Student: The target is a heavy metal transport/detoxification protein from the Terrabacteria group.

Target sequence: MKKTIIIEGMSCGHCEKRVKKALEDFAEIESAEVSADNDQAVIDLNKAAEEDKLAAAIEAVGYKFIKIV

Starting antibody Fv: VH: QVQLVQSGGEVKKPGASVKVSCKASGYGSDIHEVSWVRQAPGQGLEWMGWIDSVIDETKYAQKVQGRVSMTIDTHTSTANMELRSLRSDDTAVYYCAKKAQPSRGSPNLYGKLVWGQGTTVTVSS VL: DVVMTQSPLSLPVTLGQPASISCRSSQSVQGSEGQSYLSWFQQRPGQSPRRLIYKLSNRVSGVPDRFSGSGSGTDFTLKISRVEAEDVGVYYCMQNLEPPWTFGGGTKVEIK

The predicted pose of the binder on its target:
């Protein structure tokens, strides 16, 4: 199951690696494809994940969680 | 808002080493990534390198590669930069910088950097 | 290393008038989807730098809307629509697509 997280503040090329690491640390996430160009991360979930926990993880590494679409 | 407070200025002889510390305090003071930038007298900004403890990466500018070490101590919220084998052209003000930490529900801080006050390192014989 | 070239080196301006600062990169600073990783910094006299613009045209929170960034290819511009006295200082462009991140040489803005 794929979902897209809208993220603001990815101001550098390596920001994608940091967000990818934070998201892929979740057992619920099979993989994350992060694009600073598009202000988003596409996550492939193997089971449901709590939005508040995803938001906290992104904010902890310095970016703003906006929403999941 | 977080503040970065750097160690005091130093005068060194060529061939010595210097260690500049950068301590984060206040709201959002967790340190996971720090950039180091220097500015020689009357000159522009020069990126020296960066350390990221989230992805375990450290990158240095080619000009200082082999002479510089950067570390982060997350327990004390302190970043350190050590520059070895000092030369007269290492005379500069040294800055640390980190991203401002956003929080949910607040106005965004995205793209904002917090800078230390600068540390003057003078290398003279 | 990506070389960033700024012009002019010094820019005397009249209060209330527009100002424009140019920056050119020696190679592309675009990500895989075409976004340019070009930042603008301001350093007021005696102060630490601050970022004004990231990713070409995104204003950092708290930066007045008289500052705007634009560009195409390897040519970039910072514009100040109406210069105020507090805008005195040195302005730097920087690419941060990939390390080493590199600054331009700076443009000193001063009131004439």
């Amino acid at each position: 199951m794929k979902k897209t997280i809208i993220i603001e503040g990815m101001s550098c090329g390596h920001c994608e690696k940091r967000v990818k690491k934070a998201l892929e640390d979740f057992a619920e996430i099979e993989s994350a494809e992060v694009s600073a160009d598009n202000d988003q991360a596409v996550i492939d979930l193997n089971k449901a994940a709590e939005e508040d926990k995803l938001a906290a993880a992104i904010e902890a590494v310095g970016y703003k969680f906006i929403k999941i679409v | 808002q977080v503040q970065l407070v750097q160690s005091g200025g130093e005068v060194k002889k060529p061939g010595a080493s210097v260690k500049v510390s950068c301590k984060a305090s206040g709201y959002g003071s967790d340190i996971h990534e720090v950039s180091w930038v220097r500015q020689a007298p009357g000159q522009g900004l020069e990126w020296m390198g960066w350390i990221d403890s989230v992805i375990d990466e450290t990158k240095y500018a080619q000009k200082v590669q082999g002479r510089v070490s950067m570390t982060i101590d997350t327990h004390t919220s302190t970043a350190n930069m050590e520059l070895r084998s000092l030369r007269s052209d290492d005379t500069a003000v040294y800055y640390c910088a980190k991203k401002a930490q956003p929080s949910r529900g607040s106005p965004n801080l995205y793209g904002k950097l917090v800078w230390g006050q600068g540390t003057t390192v003078t290398v003279s014989s | 290393d990506v070389v960033m070239t700024q012009s002019p080196l010094s820019l005397p301006v009249t209060l209330g008038q527009p100002a424009s600062i140019s920056c050119r990169s020696s190679q592309s600073v675009q990500g895989s989807e075409g976004q340019s990783y070009l930042s603008w910094f301001q350093q007021r006299p005696g102060q630490s730098p601050r970022r004004l613009i990231y990713k070409l045209s995104n204003r950092v929170s708290g930066v007045p809307d008289r500052f705007s960034g634009s560009g195409s290819g390897t040519d970039f511009t910072l514009k100040i629509s109406r210069v105020e006295a507090e805008d005195v200082g040195v302005y730097y462009c920087m690419q941060n697509l990939e390390p080493p991140w590199t600054f331009g040489g700076g443009t000193k803005v001063e009131i004439k």

Tutor: All structures and binding effects here are computed, and would need experiments to confirm them.

Student: Numbering each chain sequentially, light W101 rests against target H14. How does predicted affinity change with W101→E?

Tutor: Predicted affinity rises, and this mutant becomes the running best. The glutamate only grazes target C12 and H14, and light N96 loses a hydrogen bond to the backbone of target S11. The large ring seems dispensable, but the contacts don't explain the gain.

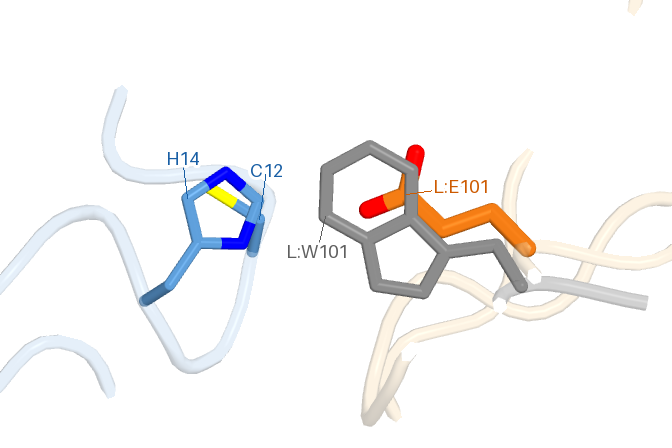
Light W101→E near target C12 and H14, with the old side chain gray, the new one orange and target residues blue. Dashes in these pictures mark polar contacts in a single prediction; a bond that most other predictions lack is treated as absent in the text.

Student: Heavy H32 just brushes target A60. What's the verdict on H32→Q?

Tutor: Neutral. Predicted binding is about the same, so histidine stays. Glutamine hydrogen-bonds to target R18 and the backbone of A60, while heavy Q101 trades its packing on target E59 and A60 for a hydrogen bond. The gains and losses may cancel.

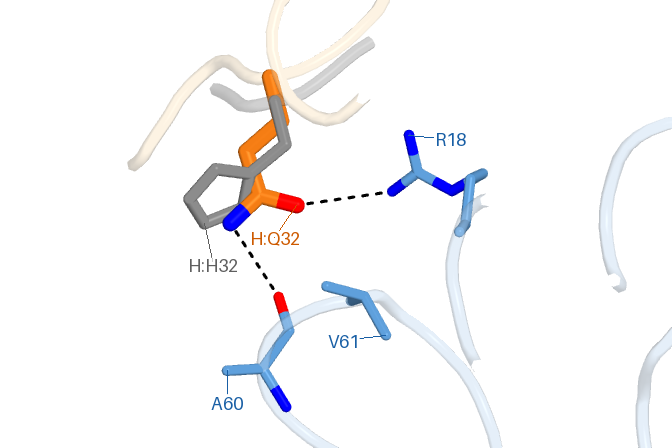
Heavy H32→Q with target R18, A60 and V61.

Student: Heavy E57 forms a salt bridge with target K17. Light Y37 lies against target S11, C12, A36 and D37, hydrogen-bonding to D37. Is heavy E57→D with light Y37→R a gain-of-binding mutant?

Tutor: No, it is predicted to lose binding. The shorter aspartate no longer pairs with target K17. Arginine makes salt bridges with target E16 and D37, but of tyrosine's packing it keeps only that on C12. Either loss could outweigh the new charge pairs.

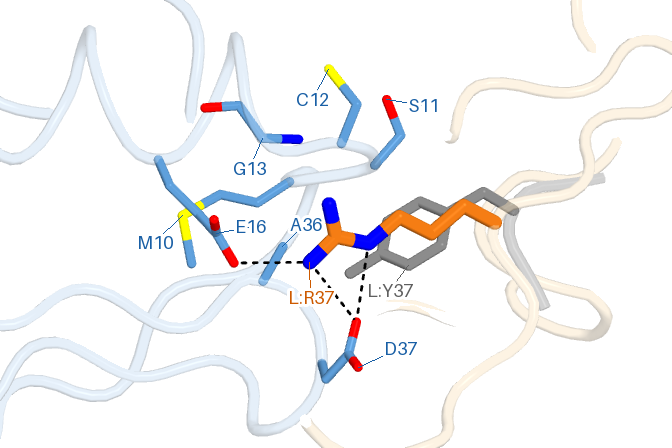
Light Y37→R with target S11, C12, E16, A36 and D37.

Student: Light G31 skims target D37, and light G34 hydrogen-bonds to it through the backbone. What do G31→H and G34→H do together?

Tutor: Predicted affinity falls. Both histidines make only glancing contact, and target D37 loses its backbone hydrogen bonds from light G34 and Q35, along with packing from light Y37. Glycine at one or both positions probably allows the loop shape that cradles this aspartate.

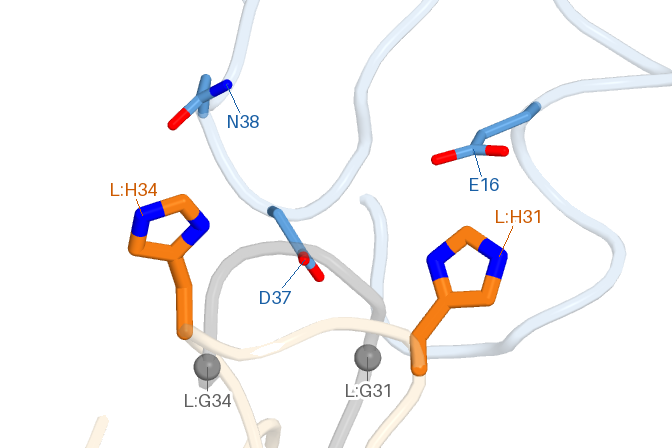
Light G31→H and G34→H with target E16, D37 and N38.

Student: Heavy Q101 sits against target E59 and A60. What's the verdict on Q101→V?

Tutor: Neutral, with modelled binding essentially unchanged, so it isn't kept. The shorter valine hardly reaches either residue. Heavy K99 also loses its close approach to the like-charged target R18, which may offset the lost packing.

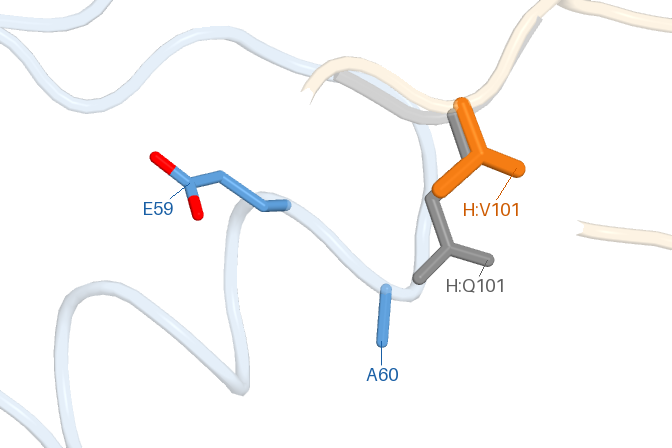
Heavy Q101→V with target E59 and A60.

Student: Heavy L113 has no lasting contact with the target. Should L113→I count as a gain in binding?

Tutor: No, the prediction is neutral, and leucine stays. Isoleucine makes no stable contact either, so this swap of similar hydrophobic side chains probably leaves the interface undisturbed.

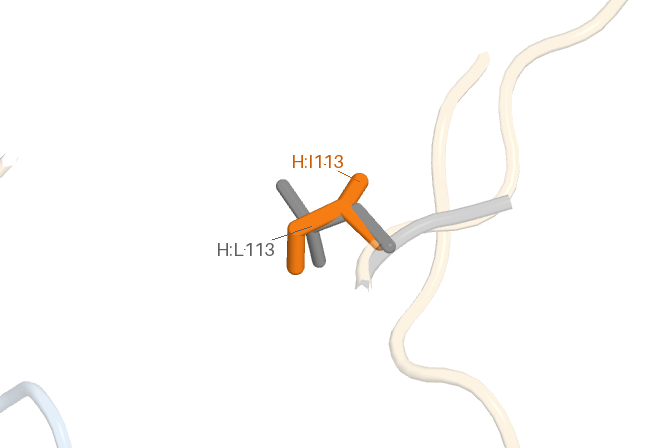
Heavy L113→I, with no target residue near enough to draw.

Student: Heavy D52 forms a salt bridge with target R18. Describe the change in affinity from D52→E.

Tutor: Predicted affinity drops. Glutamate keeps the salt bridge and even adds packing against target R18, so the contacts offer no clear cause. Perhaps the longer side chain must adopt a strained shape to keep its charge in place.

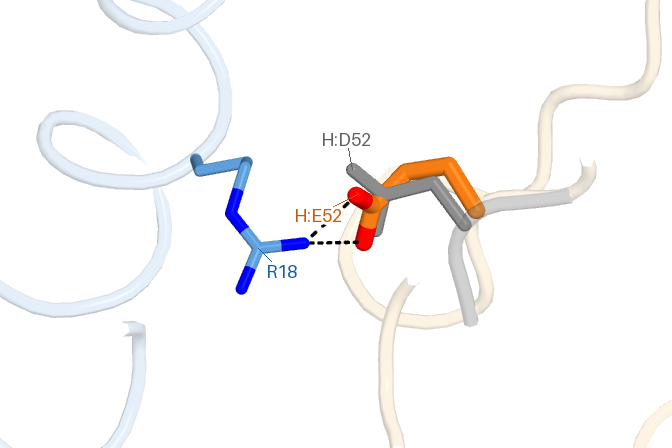
Heavy D52→E with target R18.

Student: Heavy P102 nestles against target G62, Y63 and K64. How does P102→A fare?

Tutor: Unfavourably, with weaker predicted binding. Alanine merely brushes target E59, and neighbouring heavy Q101 loses its packing on target E59 and A60. The proline ring likely supplies a contact surface while also holding the loop in shape.

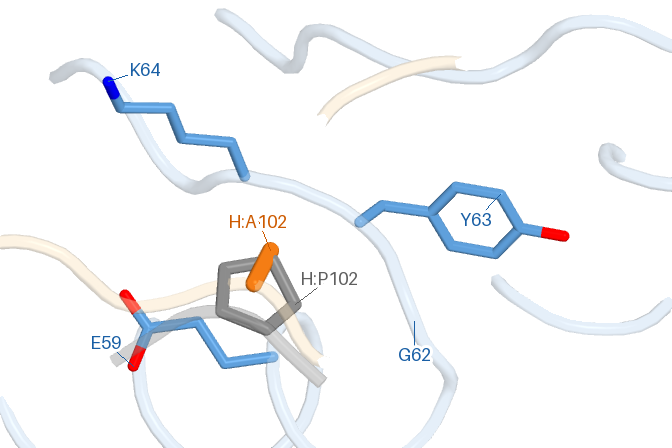
Heavy P102→A with target E59, G62, Y63 and K64.

Student: Heavy W50 presses on target H14. Does W50→F gain binding?

Tutor: No, computed binding is about level, so tryptophan stays. Phenylalanine still lies against target H14, suggesting that a smaller aromatic ring can do the same job.

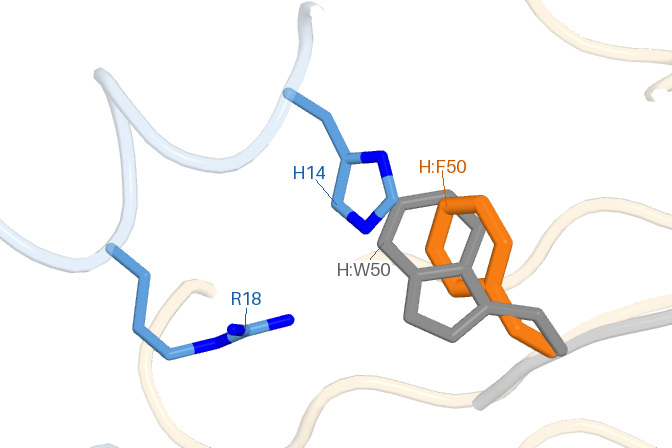
Heavy W50→F with target H14 and R18.

Student: Heavy Y110 contacts target E8 and K64 and hydrogen-bonds to E8. What happens to affinity with Y110→F?

Tutor: Predicted affinity holds steady, and the running best is unchanged. Phenylalanine keeps the packing on both residues but lacks the hydroxyl for the hydrogen bond. That bond apparently adds little, perhaps because water serves target E8 equally well.

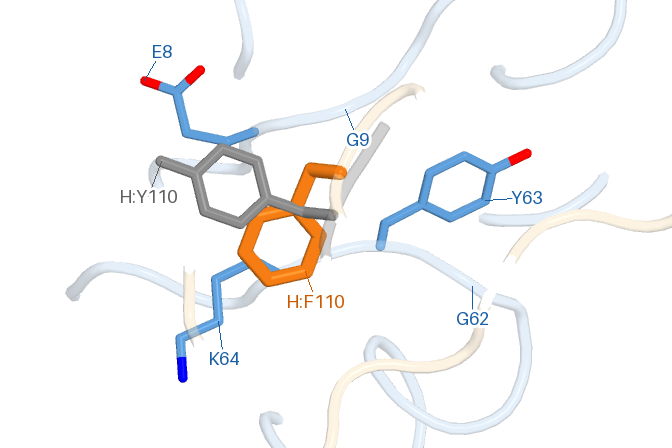
Heavy Y110→F with target E8, G9, G62, Y63 and K64.

Student: Light K55 forms a salt bridge with target D39 and hydrogen-bonds to the backbone of target M10 and A36. What's the verdict on K55→D?

Tutor: Strongly unfavourable, with far weaker predicted binding. The complex can't be placed reliably, so the new contacts are unknown. Aspartate cannot donate hydrogen bonds to backbone carbonyls as lysine does, and it would probably repel target D39.

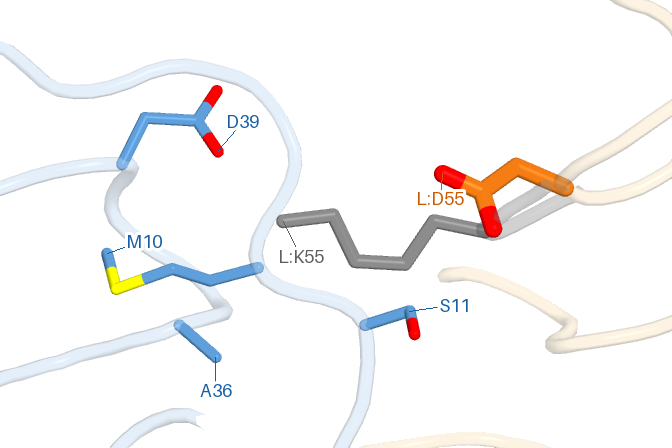
Light K55→D with target M10, S11, A36 and D39.

Student: Back to heavy D52, the salt-bridge partner of target R18. Should D52→T be considered a gain-of-binding mutation?

Tutor: No, it loses binding in the prediction. Uncharged threonine scarcely meets target R18, and new packing by heavy W50, heavy I55 and light K55 apparently can't compensate. Taken with the glutamate result, this suggests that both aspartate's charge and its length matter.

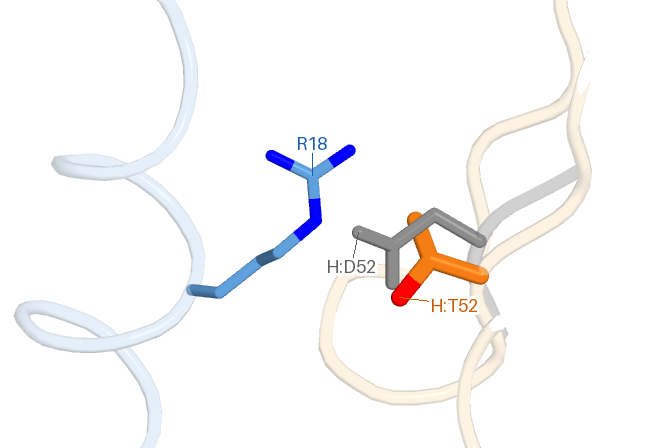
Heavy D52→T with target R18.

Student: Heavy E57 pairs with target K17, while light Q35 touches target D37 and bonds to it through the backbone. What is the effect of heavy E57→G with light Q35→Y?

Tutor: Predicted affinity falls sharply, and no trustworthy bound arrangement emerges. Glycine cannot form the salt bridge, and a bulky tyrosine might disturb the loop around target D37. Their shares of the damage can't be separated.

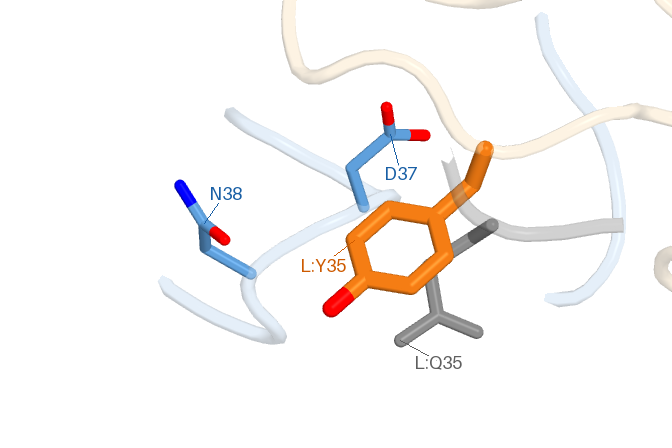
Light Q35→Y with target D37 and N38.

Student: Light E33 also leans on target D37 and gives it a backbone hydrogen bond. What's the verdict on E33→R?

Tutor: Very unfavourable: modelled binding is far weaker. Arginine keeps both interactions, so the contacts don't account for the drop. A positive charge might look attractive beside an aspartate, but it may unsettle the antibody's own loop.

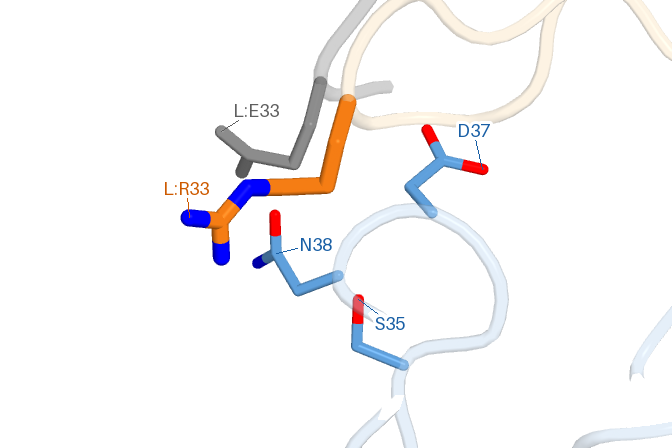
Light E33→R with target S35, D37 and N38.

Student: Light N58 makes no consistent target contact. Light N96 touches target C12 and shares a backbone-to-backbone hydrogen bond with target G13. Do N58→K and N96→D together gain binding?

Tutor: Yes, the pair is predicted to gain binding, and both join light W101→E in the running best. The lysine forms salt bridges with target E8 and D39, while the aspartate keeps asparagine's contacts. Heavy H32 also gains a hydrogen bond to the backbone of target A60. The new charge pairs are a plausible cause, though neither mutation is tried alone.

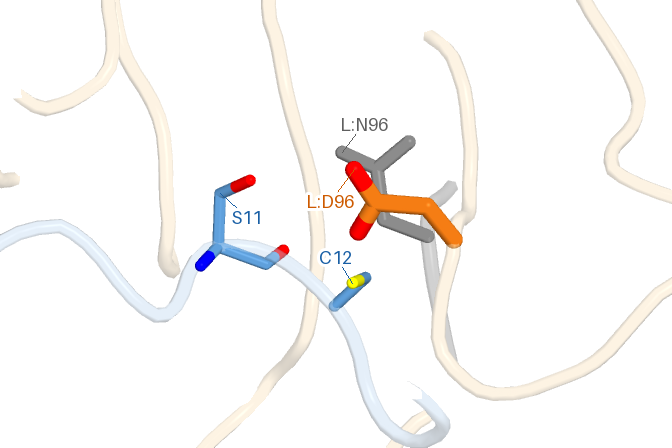
Light N96→D with target S11 and C12.

Student: Heavy N108 now hydrogen-bonds to target K64, and light E33 still holds target D37. How does affinity respond to heavy N108→W with light E33→V?

Tutor: Predicted affinity declines. Tryptophan finds no stable contact, although the backbone of heavy S103 picks up a bond to target K64. Valine preserves the contacts with target D37. The cost could come from replacing the asparagine or from removing light E33's negative charge, which would also fit the arginine result.

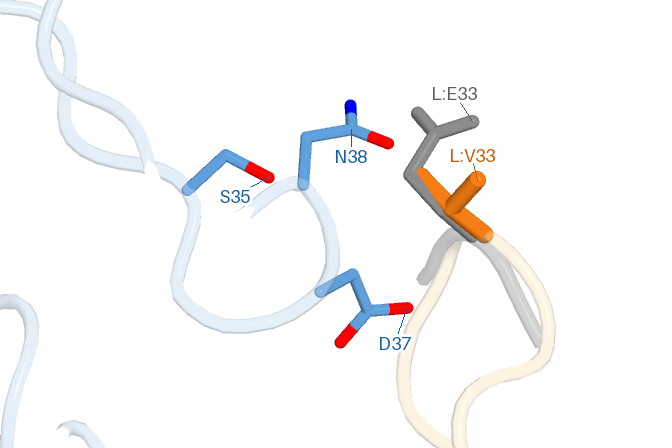
Light E33→V with target S35, D37 and N38.

Student: In the running best, heavy Y110 lies against target E8, G9 and K64. What's the verdict on Y110→I?

Tutor: Favourable: predicted binding improves, and the mutation is kept. Isoleucine stays against target E8 and K64 and gives up G9, so no added contact explains the gain. Since phenylalanine is neutral here, a compact branched side chain may simply fit better than a ring.

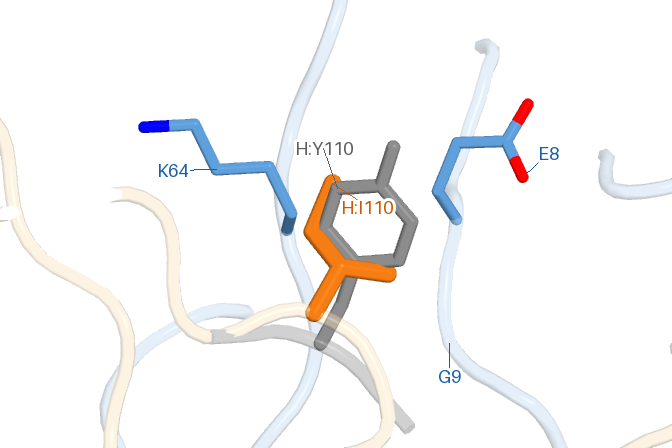
Heavy Y110→I with target E8, G9 and K64.

Student: Heavy P102 still meets target G62, Y63 and K64. In this background, is P102→A a gain-of-binding mutation?

Tutor: No, it is again predicted to lose binding, so proline stays. Alanine retains only the contact with target K64. A loss in both backgrounds supports the idea that the ring's fit against target G62 and Y63 matters.

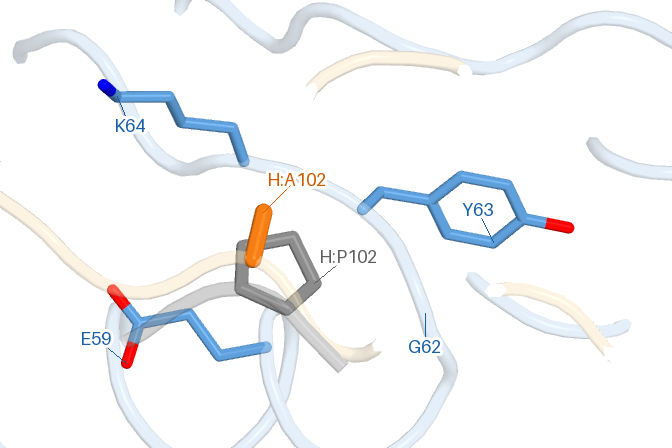
Heavy P102→A with target E59, G62, Y63 and K64.

Student: Which design is best overall?

Tutor: The one carrying light W101→E, N58→K and N96→D with heavy Y110→I. Its predicted binding is far better than the starting design's, and its interface is modelled with confidence.

Final sequence: VH: QVQLVQSGGEVKKPGASVKVSCKASGYGSDIHEVSWVRQAPGQGLEWMGWIDSVIDETKYAQKVQGRVSMTIDTHTSTANMELRSLRSDDTAVYYCAKKAQPSRGSPNLIGKLVWGQGTTVTVSS VL: DVVMTQSPLSLPVTLGQPASISCRSSQSVQGSEGQSYLSWFQQRPGQSPRRLIYKLSKRVSGVPDRFSGSGSGTDFTLKISRVEAEDVGVYYCMQDLEPPETFGGGTKVEIK

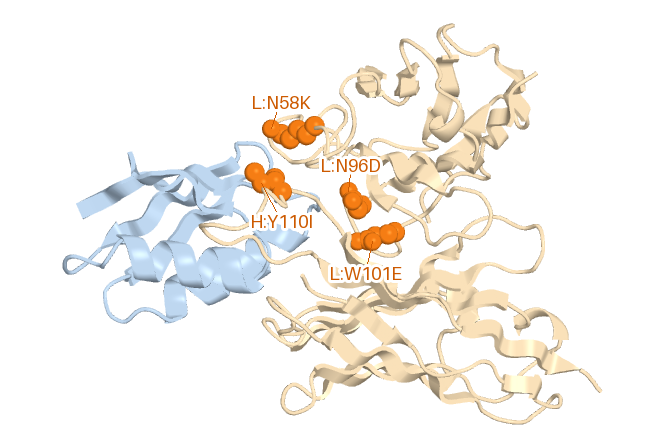
The whole final complex, with the target pale blue, the binder pale orange and side chains that differ from the start as orange spheres.

Student: So what does this target want from a binder?

Tutor: The predictions favour matching its two charged patches. Target K17 and R18, on a helix, take acidic partners: heavy E57, E33 and D52, the last specifically aspartate. Target E8 and D39 take lysine: light K55 pairs with D39, and light K58, introduced alongside light D96, reaches both.

Target D37 is held by light Y37 and the backbone of light residues 33 to 35, so loop shape probably matters there. For packing, the predictions favour proline at heavy 102, isoleucine over an aromatic ring at heavy 110, and either tryptophan or phenylalanine at heavy 50, against target H14. At light 101 they prefer glutamate to tryptophan.

They argue most strongly against reversing the charge of light K55 or E33, and against combining heavy E57→G with light Q35→Y. They also disfavour putting histidines at both light G31 and G34, trimming heavy P102 to alanine, and lengthening or neutralising heavy D52.